# Tuning a nanobody against a strand and helix on FRMPD2

The nanobody covered a patch of human FERM and PDZ domain-containing protein 2 (FRMPD2) where the edge of a β-strand lay beside a helix. The surface offered exposed backbone groups, a few aromatic side chains and a mix of charges, including several lysines. Every structure and outcome here came from computational prediction, and none was tested experimentally.

Target sequence: RDLCVVLLNGQHLEVKCDVESTVGAVFNAVTSFANLEELTYFGLAYMKSKEFFFLDSETRLCKIAPEGWREQPQKTSMNTFTLFLRIKFFVSHYGLLQHSLTRHQFYLQLRKDILEERLYCNEEILLQLGVLALQAEFGNYPKEQVESKPYFHVEDYIPASLIERMTALRVQVEVSEMHRLSSALWGEDAELKFLRVTQQLPEYGVLVHQVFSEKRRPEEEMALGICAKGVIVYEVKNNSRIAMLRFQWRETGKISTYQKKFTITSSVTGKKHTFVTDSAKTSKYLLDLCSAQHGFNAQMG

Starting nanobody: EVQLVESGGGLVQPGGSLTLSCAASGFTFSDYALAWYRQAPGKKRELVAGITSGGSTVYMDSVKGRFTISRDNAKNSVYLQMNSLRAEDTAVYYCAKEFGYDYLTEGYYFDYWGQGTLVTVSS

This is the structural model for those sequences.
Amino acid sequence: RDLCVVLLNGQHLEVKCDVESTVGAVFNAVTSFANLEELTYFGLAYMKSKEFFFLDSETRLCKIAPEGWREQPQKTSMNTFTLFLRIKFFVSHYGLLQHSLTRHQFYLQLRKDILEERLYCNEEILLQLGVLALQAEFGNYPKEQVESKPYFHVEDYIPASLIERMTALRVQVEVSEMHRLSSALWGEDAELKFLRVTQQLPEYGVLVHQVFSEKRRPEEEMALGICAKGVIVYEVKNNSRIAMLRFQWRETGKISTYQKKFTITSSVTGKKHTFVTDSAKTSKYLLDLCSAQHGFNAQMG
Amino acid sequence: EVQLVESGGGLVQPGGSLTLSCAASGFTFSDYALAWYRQAPGKKRELVAGITSGGSTVYMDSVKGRFTISRDNAKNSVYLQMNSLRAEDTAVYYCAKEFGYDYLTEGYYFDYWGQGTLVTVSS
């Protein structure tokens, strides 16, 4: 059977597997192909509603595959089974990563998360990050550049929402001017500065998942941000999220689930905070993700 | 609806062996930790053994080396192999399913849904 894995560089890797294969077997094949050695930060995920859900290595592929994948040995465009190689655990400083290839993967995912608006920051930082990505790819501003001829597509460096607010022309002009005035910075050095900027963002390394208020207004959308430092509770309005509560792990007493409900109990106040998810499986996933992130935080010291 | 049905209890002589079984339904069995608890007459329920979804096990000190917890995800079942039984092992044994995670103790905690199975160790 065929499985597609999307790598962080955008490459789509076809993996041949048995219907009895596990996620772990696919992960090993993919990471070996990509020459990754620092594997503890990575996992395989599926996408649902623009959110990534990480899979346990013991999970059998037939349990998560689309309908008909098991019965049809020949690949069709309609029955494509796709997984994503993603970073699950984010180090606090890129210097803790031992291999340049690992730092490059962090750069690629953070750049993609900025462009796809999974990681938010203000307009000034968005422009700065776009210029750093240009420097990583092109180095210095092109000396032979004709001012009216763009050397890059703004959509590859700046999120669509900012392009819409500023217009594509203004973005192109501002990014080009910032690139022209920037000090020489190339390849990996530009990527490292990109990492340095992004690791200071409030939502760096935060895995965000949609939840809902337990209250009578089921349309009140919320989100949980789960990361190495703890849990963030967001209110979501008009595709914008605002942090309402933060729980460091030392402030977290218990996490429990009951059917679709996910409950955090504060160890400081004793208060319980309950959220509704779309299924018992999602509630259990969020509990397990919290435990994994807490364990990672303890290892980071 | 979660159901846990224990079986395999009975009367056994000191030094004997029993295997307890727990059939589970109403949840995705492979996703959750399971545990065995016991309650002797006049005493509080206590954790005997636990097993995570990944197969890692824990045991109370007094049963270490004598009891073995295991799970079969294909049969939605958890087992407790009890060897070298002693009079103090006499109790009602309960199967339990993970309810949540306790960050102070850094472990899962459990809830009981079964009626239990009686183990009596006497000459």
């Amino acid at each position: 059977r065929d499985l597609c894995v999307v790598l962080l560089n955008g490459q789509h890797l076809e993996v041949k597997c048995d219907v009895e294969s596990t996620v772990g077997a696919v992960f090993n094949a993919v990471t070996s192909f990509a020459n990754l050695e620092e594997l503890t930060y990575f996992g395989l995920a599926y996408m649902k509603s623009k959110e990534f859900f990480f899979l346990d290595s013991e999970t059998r592929l037939c349990k998560i595959a689309p309908e008909g994948w098991r019965e049809q040995p020949q690949k069709t465009s309609m029955n494509t089974f796709t997984l994503f190689l993603r970073i699950k655990f984010f180090v606090s400083h890129y210097g803790l990563l031992q291999h340049s290839l690992t730092r490059h993967q962090f750069y690629l995912q953070l750049r993609k998360d900025i462009l796809e608006e999974r990681l938010y920051c203000n307009e000034e930082i968005l422009l700065q990050l776009g210029v750093l990505a240009l420097q990583a790819e092109f180095g210095n501003y092109p000396k032979e550049q004709v001012e009216s001829k763009p050397y890059f597509h703004v959509e590859d460096y700046i999120p669509a929402s900012l392009i819409e607010r500023m217009t594509a022309l203004r973005v192109q002009v501002e990014v080009s001017e910032m690139h022209r005035l920037s000090s020489a910075l190339w390849g990996e050095d530009a990527e490292l500065k990109f990492l340095r900027v992004t690791q200071q963002l409030p939502e760096y390394g935060v895995l965000v998942h949609q939840v809902f208020s337990e209250k009578r207004r089921p349309e009140e959308e919320m989100a949980l941000g789960i990361c190495a430092k703890g849990v963030i509770v967001y209110e979501v309005k008009n595709n914008s999220r605002i942090a309402m509560l933060r729980f460091q792990w030392r402030e977290t007493g218990k996490i429990s689930t009951y059917q679709k409900k996910f409950t955090i109990t504060s160890s400081v106040t004793g208060k319980k905070h309950t959220f509704v998810t779309d299924s018992a499986k999602t509630s259990k996933y969020l509990l397990d993700l919290c435990s994994a992130q807490h364990g990672f935080n303890a290892q980071m010291g | 609806e979660v159901q846990l049905v224990e079986s395999g209890g009975g009367l056994v002589q000191p030094g004997g062996s029993l295997t307890l079984s727990c059939a589970a339904s109403g949840f995705t069995f492979s996703d959750y930790a399971l545990a065995w608890y016991r309650q002797a007459p006049g005493k509080k329920r206590e954790l005997v053994a636990g097993i995570t979804s990944g197969g890692s096990t824990v045991y109370m000190d007094s049963v270490k080396g004598r009891f073995t917890i295991s799970r079969d995800n294909a049969k939605n079942s958890v087992y407790l192999q009890m060897n070298s039984l002693r009079a103090e092992d006499t109790a009602v044994y309960y199967c339990a399913k993970e309810f949540g995670y306790d960050y102070l103790t850094e472990g899962y905690y459990f809830d009981y849904w079964g009626q239990g199975t009686l183990v009596t160790v006497s000459s």

Numbering ran sequentially along each chain rather than following an antibody scheme. Each candidate was built from, and compared with, the best design so far, called the reference.

## CDR3 along the target strand

The first candidate combined Tyr103Ser, Glu106Gly and Gly107Lys. Binder Tyr103 had rested against target Trp249, Thr252, Gly253, Lys254, Ile255 and His294, with a backbone hydrogen bond to Gly253. Binder Glu106 had also touched target His294, while binder Gly107 had no stable partner. Given these substitutions, the model expected greatly diminished binding. It could not place the nanobody reliably, so there were no new contacts to interpret.

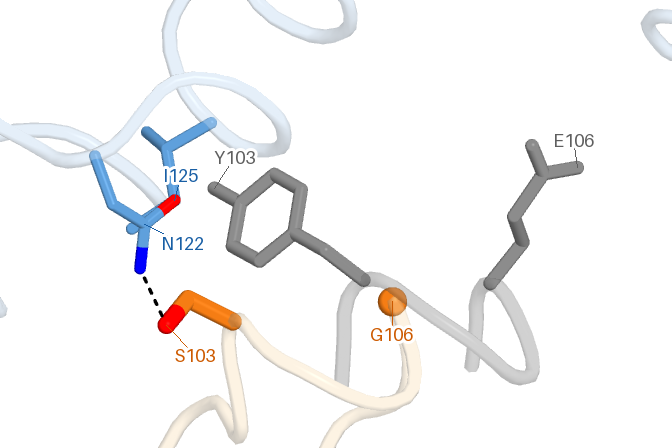
Tyr103Ser and Glu106Gly near target Asn122 and Ile125, with the old binder overlaid on the new pose, old side chains in gray, new ones in orange and target residues in blue. Dashes in these pictures mark polar contacts in a single prediction; the text counts only contacts that most of the models share.

The next candidate paired Tyr103Ser and Glu106Gly with Gly107Tyr, replacing the same residues of the starting design. In the prediction, this variant seemed to bind less strongly than the reference. The nanobody sat differently, with its Ser103 hydrogen bonding to the backbone of target Thr257 and its residues 106 and 107 making no lasting contact. Serine was probably too small and polar to hold the site that tyrosine had occupied.

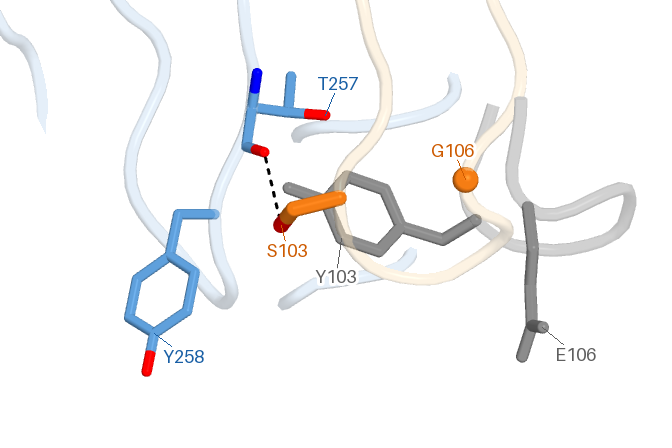
Tyr103Ser and Glu106Gly near target Thr257 and Tyr258, with the old binder overlaid on the new pose.

Another candidate used Tyr103Ser and Glu106Gly with Gly107Ser. After these substitutions, predicted affinity was lower, and the starting design remained the reference. The pose again differed, with binder Ser103 bonded to the backbone of target Thr257 and leaning on Tyr258. These three candidates differed only at binder position 107, where lysine fared worst, perhaps because its charge suited a lysine-rich surface poorly.

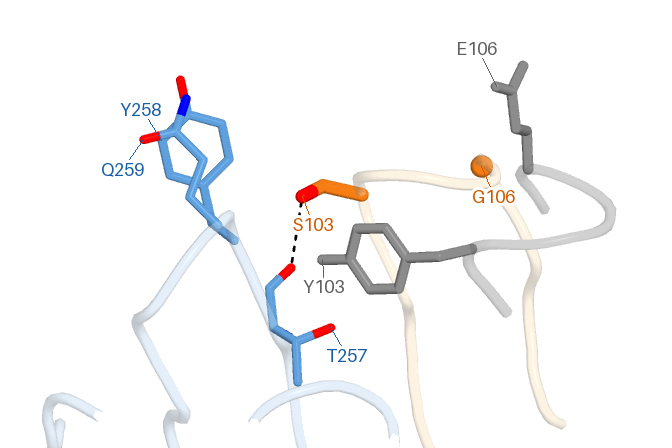
Tyr103Ser and Glu106Gly near target Thr257, Tyr258 and Gln259, with the old binder overlaid on the new pose.

The fourth candidate carried Phe99Tyr, Tyr103Ile, Leu104Glu, Glu106Gly and Gly107Thr. Binder Phe99 had lain against target Ser256 and paired with the Thr257 backbone, while binder Leu104 had only grazed target Gly253. What this set did to modelled binding was strengthen it, and it became the reference.

Binder Ile103 kept the backbone bond to target Gly253 and the packing with Trp249, Thr252, Gly253 and His294. Binder residues 99 and 104 behaved much as before, while the unchanged Tyr101 gained packing against target Ser291 and His294 and a hydrogen bond to the histidine. Since Glu106Gly was present here too, the earlier losses more likely reflected serine at 103, where a hydrophobic side chain seemed necessary. No single substitution could be credited with the gain.

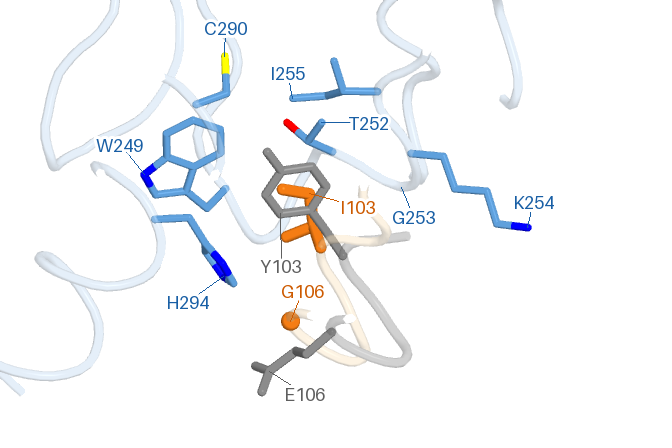
Tyr103Ile and Glu106Gly among target Trp249, Thr252, Gly253, Lys254, Ile255, Cys290 and His294.

## CDR1 beside the target lysines

Asp31Glu lengthened a binder side chain that had formed a salt bridge with target Lys281. In summary, the prediction was a neutral change, and the reference stayed. Binder Glu31 only brushed target Lys63, Lys281 and Lys284. A negative charge near these lysines may have mattered more than any particular pairing.

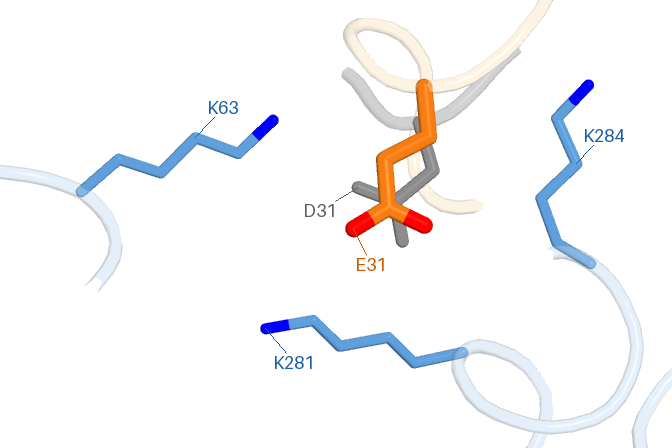
Asp31Glu beside target Lys63, Lys281 and Lys284.

## The strand edge and CDR2

Ile103Val trimmed a carbon from the binder residue lying against target Trp249, Thr252, Gly253 and His294. Against the reference, it was predicted to leave binding about unchanged, so isoleucine stayed. Valine preserved those contacts and also reached target Ile255, suggesting that either branched hydrophobic residue fitted. Elsewhere, binder Asp31 switched from target Lys281 to Lys63, and binder Tyr99 lost its backbone bond to target Thr257.

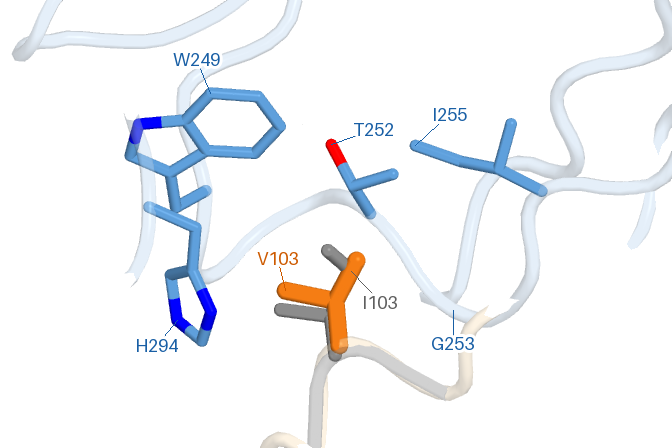
Ile103Val among target Trp249, Thr252, Gly253, Ile255 and His294.

Gly54Ser and Tyr99Thr came together. Binder Gly54, in CDR2, had no stable partner, while binder Tyr99 had touched target Ser256 and paired with the Thr257 backbone. Given this pair, the model expected improved binding, and both entered the reference. Binder Thr99 kept the backbone bond without the Ser256 packing, and binder Ser54 found no partner. The contacts did not explain the gain. Threonine's preference for extended backbones might have helped, but neither substitution was tested alone.

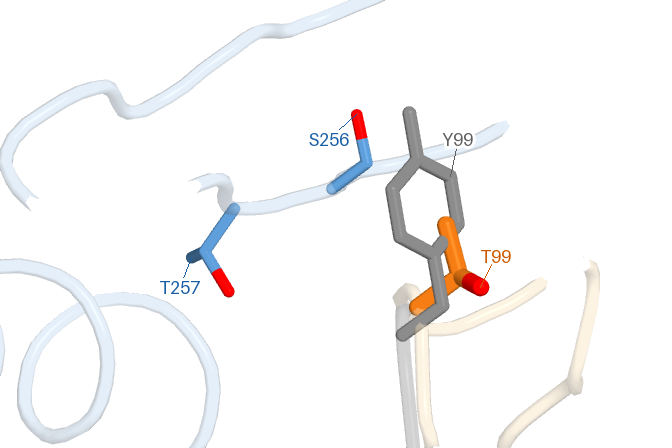
Tyr99Thr beside target Ser256 and Thr257.

Gly100Leu added a side chain where the binder had lightly touched target Ile255, Ser256 and Leu287. This variant seemed, in the prediction, to bind far less strongly than the reference and was dropped. No reliable pose emerged. Both neighbours of binder Gly100 had hydrogen bonded to the target strand, so there was probably little room for a side chain, or the loop needed a backbone shape that favored glycine.

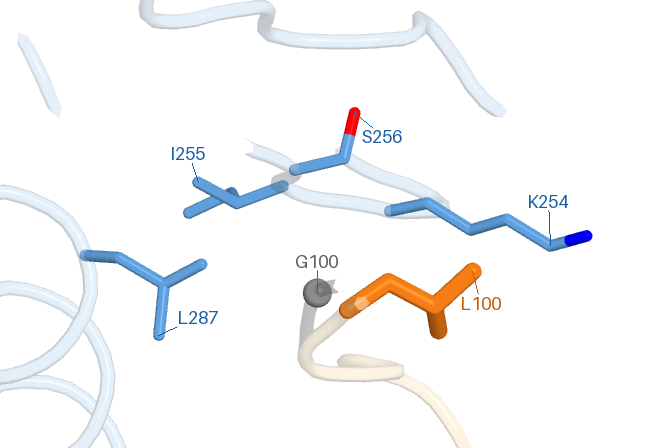
Gly100Leu with target Lys254, Ile255, Ser256 and Leu287.

## CDR1 and CDR2 near the helix

The next candidate combined Ala33Arg, Ser54Gly and Ser56Tyr, at binder positions that had made no consistent target contact. After these substitutions, computed affinity was slightly higher, and the candidate became the reference. Binder Arg33 formed a salt bridge with target Asp288 but also approached the positive Lys284. Binder Tyr56 settled against target Glu58, while binder Tyr112 lost contact with target Tyr258. The new attractions may have narrowly outweighed those costs, though the individual effects were not separated.

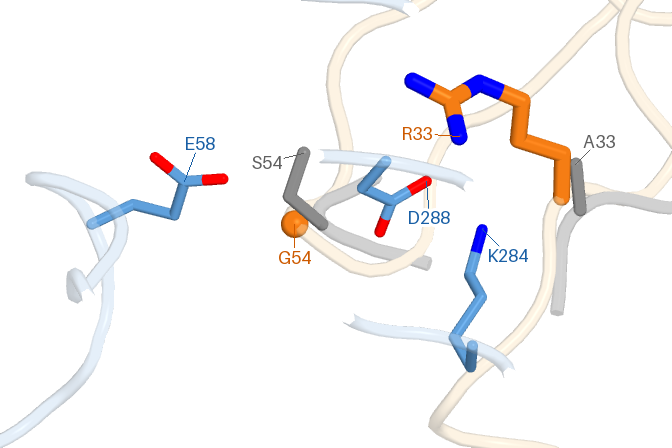
Ala33Arg and Ser54Gly with target Glu58, Lys284 and Asp288.

Thr28Asp and Gly50Ala also changed binder residues without stable partners. What they did to predicted binding was leave it about as it was, and the pair was not kept. Binder Asp28 just grazed target Lys281 and binder Ala50 found no partner, so both were probably too peripheral to matter much here.

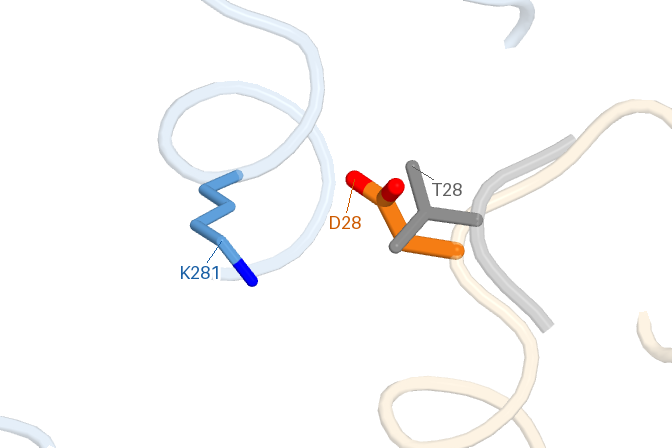
Thr28Asp near target Lys281.

## CDR3 between strand and helix

Gly100Val placed a smaller side chain than leucine where binder glycine had skimmed target Ile255, Ser256 and Leu287. The predicted result, in short, was a large setback, and glycine stayed. Again the model could not settle on a pose. Even strand-friendly valine was not tolerated, which supported the idea of a tight space or a special backbone requirement.

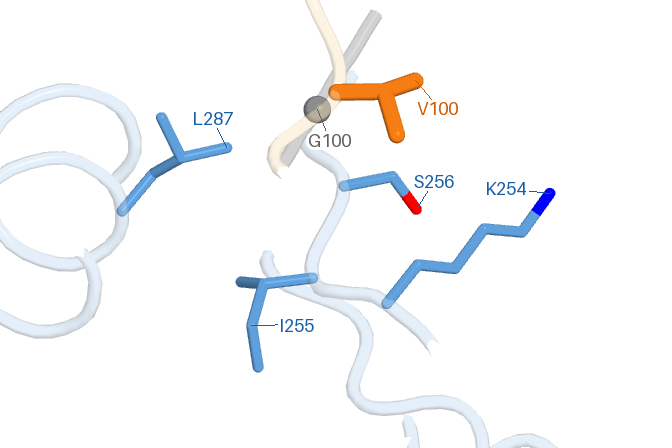
Gly100Val with target Lys254, Ile255, Ser256 and Leu287.

Ile103Val was then tried in the current reference, where the binder's isoleucine still met target Trp249, Thr252, Gly253 and His294. Against that reference, it was predicted to give an essentially unchanged binder and was not adopted. Valine again kept those contacts and added target Ile255, while binder Glu104 packed against target Gly253. The site apparently tolerated this small change in size.

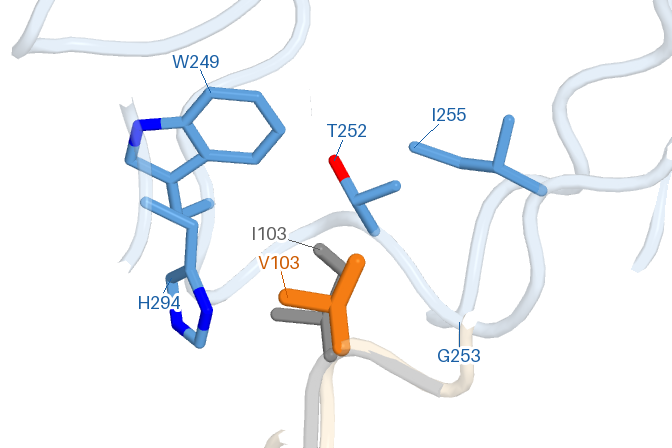
Ile103Val with target Trp249, Thr252, Gly253, Ile255 and His294.

## The rim and the helix face

Another candidate joined Thr28Asp with Tyr56Ser. Binder Thr28 had lacked a stable partner, and binder Tyr56 had rested on target Glu58. Given both substitutions, the model expected slightly improved binding, and they were carried forward. Binder Ser56 gave up the Glu58 contact, binder Asp28 brushed target Lys281, and binder Asp31 gained a salt bridge with target Lys63. The tyrosine contact was apparently dispensable. Extra negative charge might have helped, but Thr28Asp had earlier been part of a neutral pair, so the cause remained uncertain.

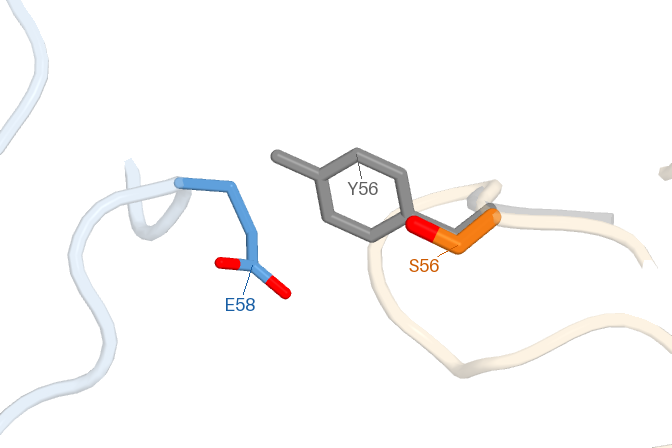
Tyr56Ser near target Glu58.

Tyr108Lys replaced a CDR3 ring that had lain against target Leu287 and Ser291 and hydrogen bonded to Asp288 and Ser291. As modelled, this variant seemed to bind less strongly than the reference, so tyrosine stayed. Binder Lys108 formed a salt bridge with target Asp288, close to the positive Lys284. Meanwhile, binder Arg33 lost its own bridge to that aspartate, and binder Tyr101 lost contact with target Leu287. Lysine probably just took over an existing charge partner while sacrificing packing and hydrogen bonds. New contacts from binder Val2, Asp28 and Asp31 did not compensate.

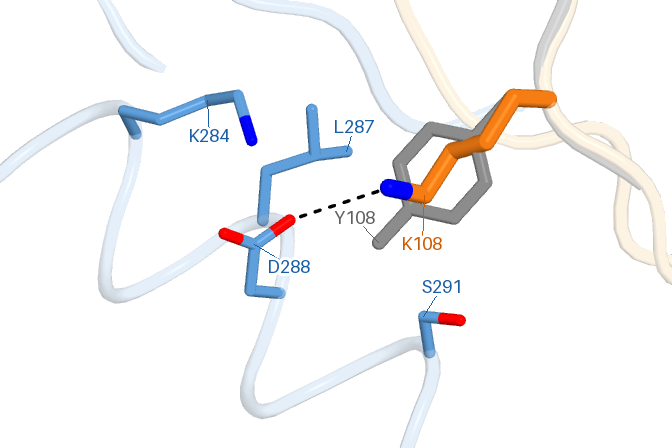
Tyr108Lys with target Lys284, Leu287, Asp288 and Ser291.

## The whole interface

The best design was the reference established by Thr28Asp and Tyr56Ser, and it was predicted to bind far better than the starting nanobody. Its net substitutions were Thr28Asp, Ala33Arg, Phe99Thr, Tyr103Ile, Leu104Glu, Glu106Gly and Gly107Thr, since binder positions 54 and 56 had returned to their original residues.

Final nanobody: EVQLVESGGGLVQPGGSLTLSCAASGFDFSDYRLAWYRQAPGKKRELVAGITSGGSTVYMDSVKGRFTISRDNAKNSVYLQMNSLRAEDTAVYYCAKETGYDIETGTYYFDYWGQGTLVTVSS

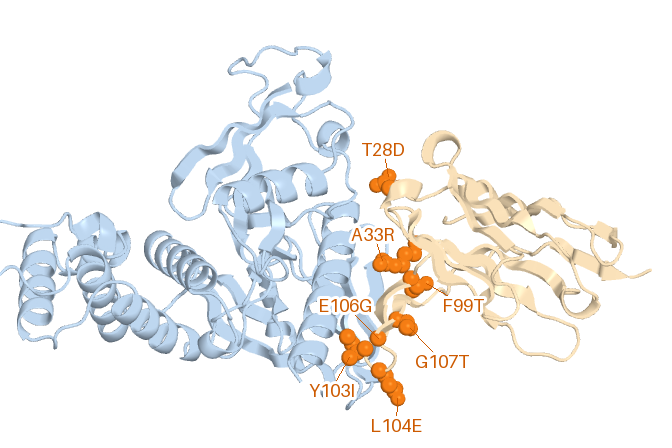
The final complex, with the target in pale blue, the binder in pale orange and side chains that differ from the start as orange spheres.

The predictions favored a CDR3 whose backbone paired with the target strand, joining binder positions 99, 101 and 103 to target Thr257, Ile255 and Gly253. In the binder, position 99 needed no aromatic ring, position 100 was best left as glycine, and position 103 suited a hydrophobic side chain such as isoleucine or valine. Binder Tyr101 and Tyr108 supplied packing and hydrogen bonds along the helix, while binder Asp102 and Tyr109 rested against target Lys254.

Around that core, the favored designs matched charges, with an acidic binder residue at 31 near target Lys63 and Lys281, binder Glu98 at target Lys284, and binder Arg33 at target Asp288. The predictions argued against leucine or valine at binder position 100, lysine in place of Tyr108, and the combinations containing serine at 103, especially with lysine at 107.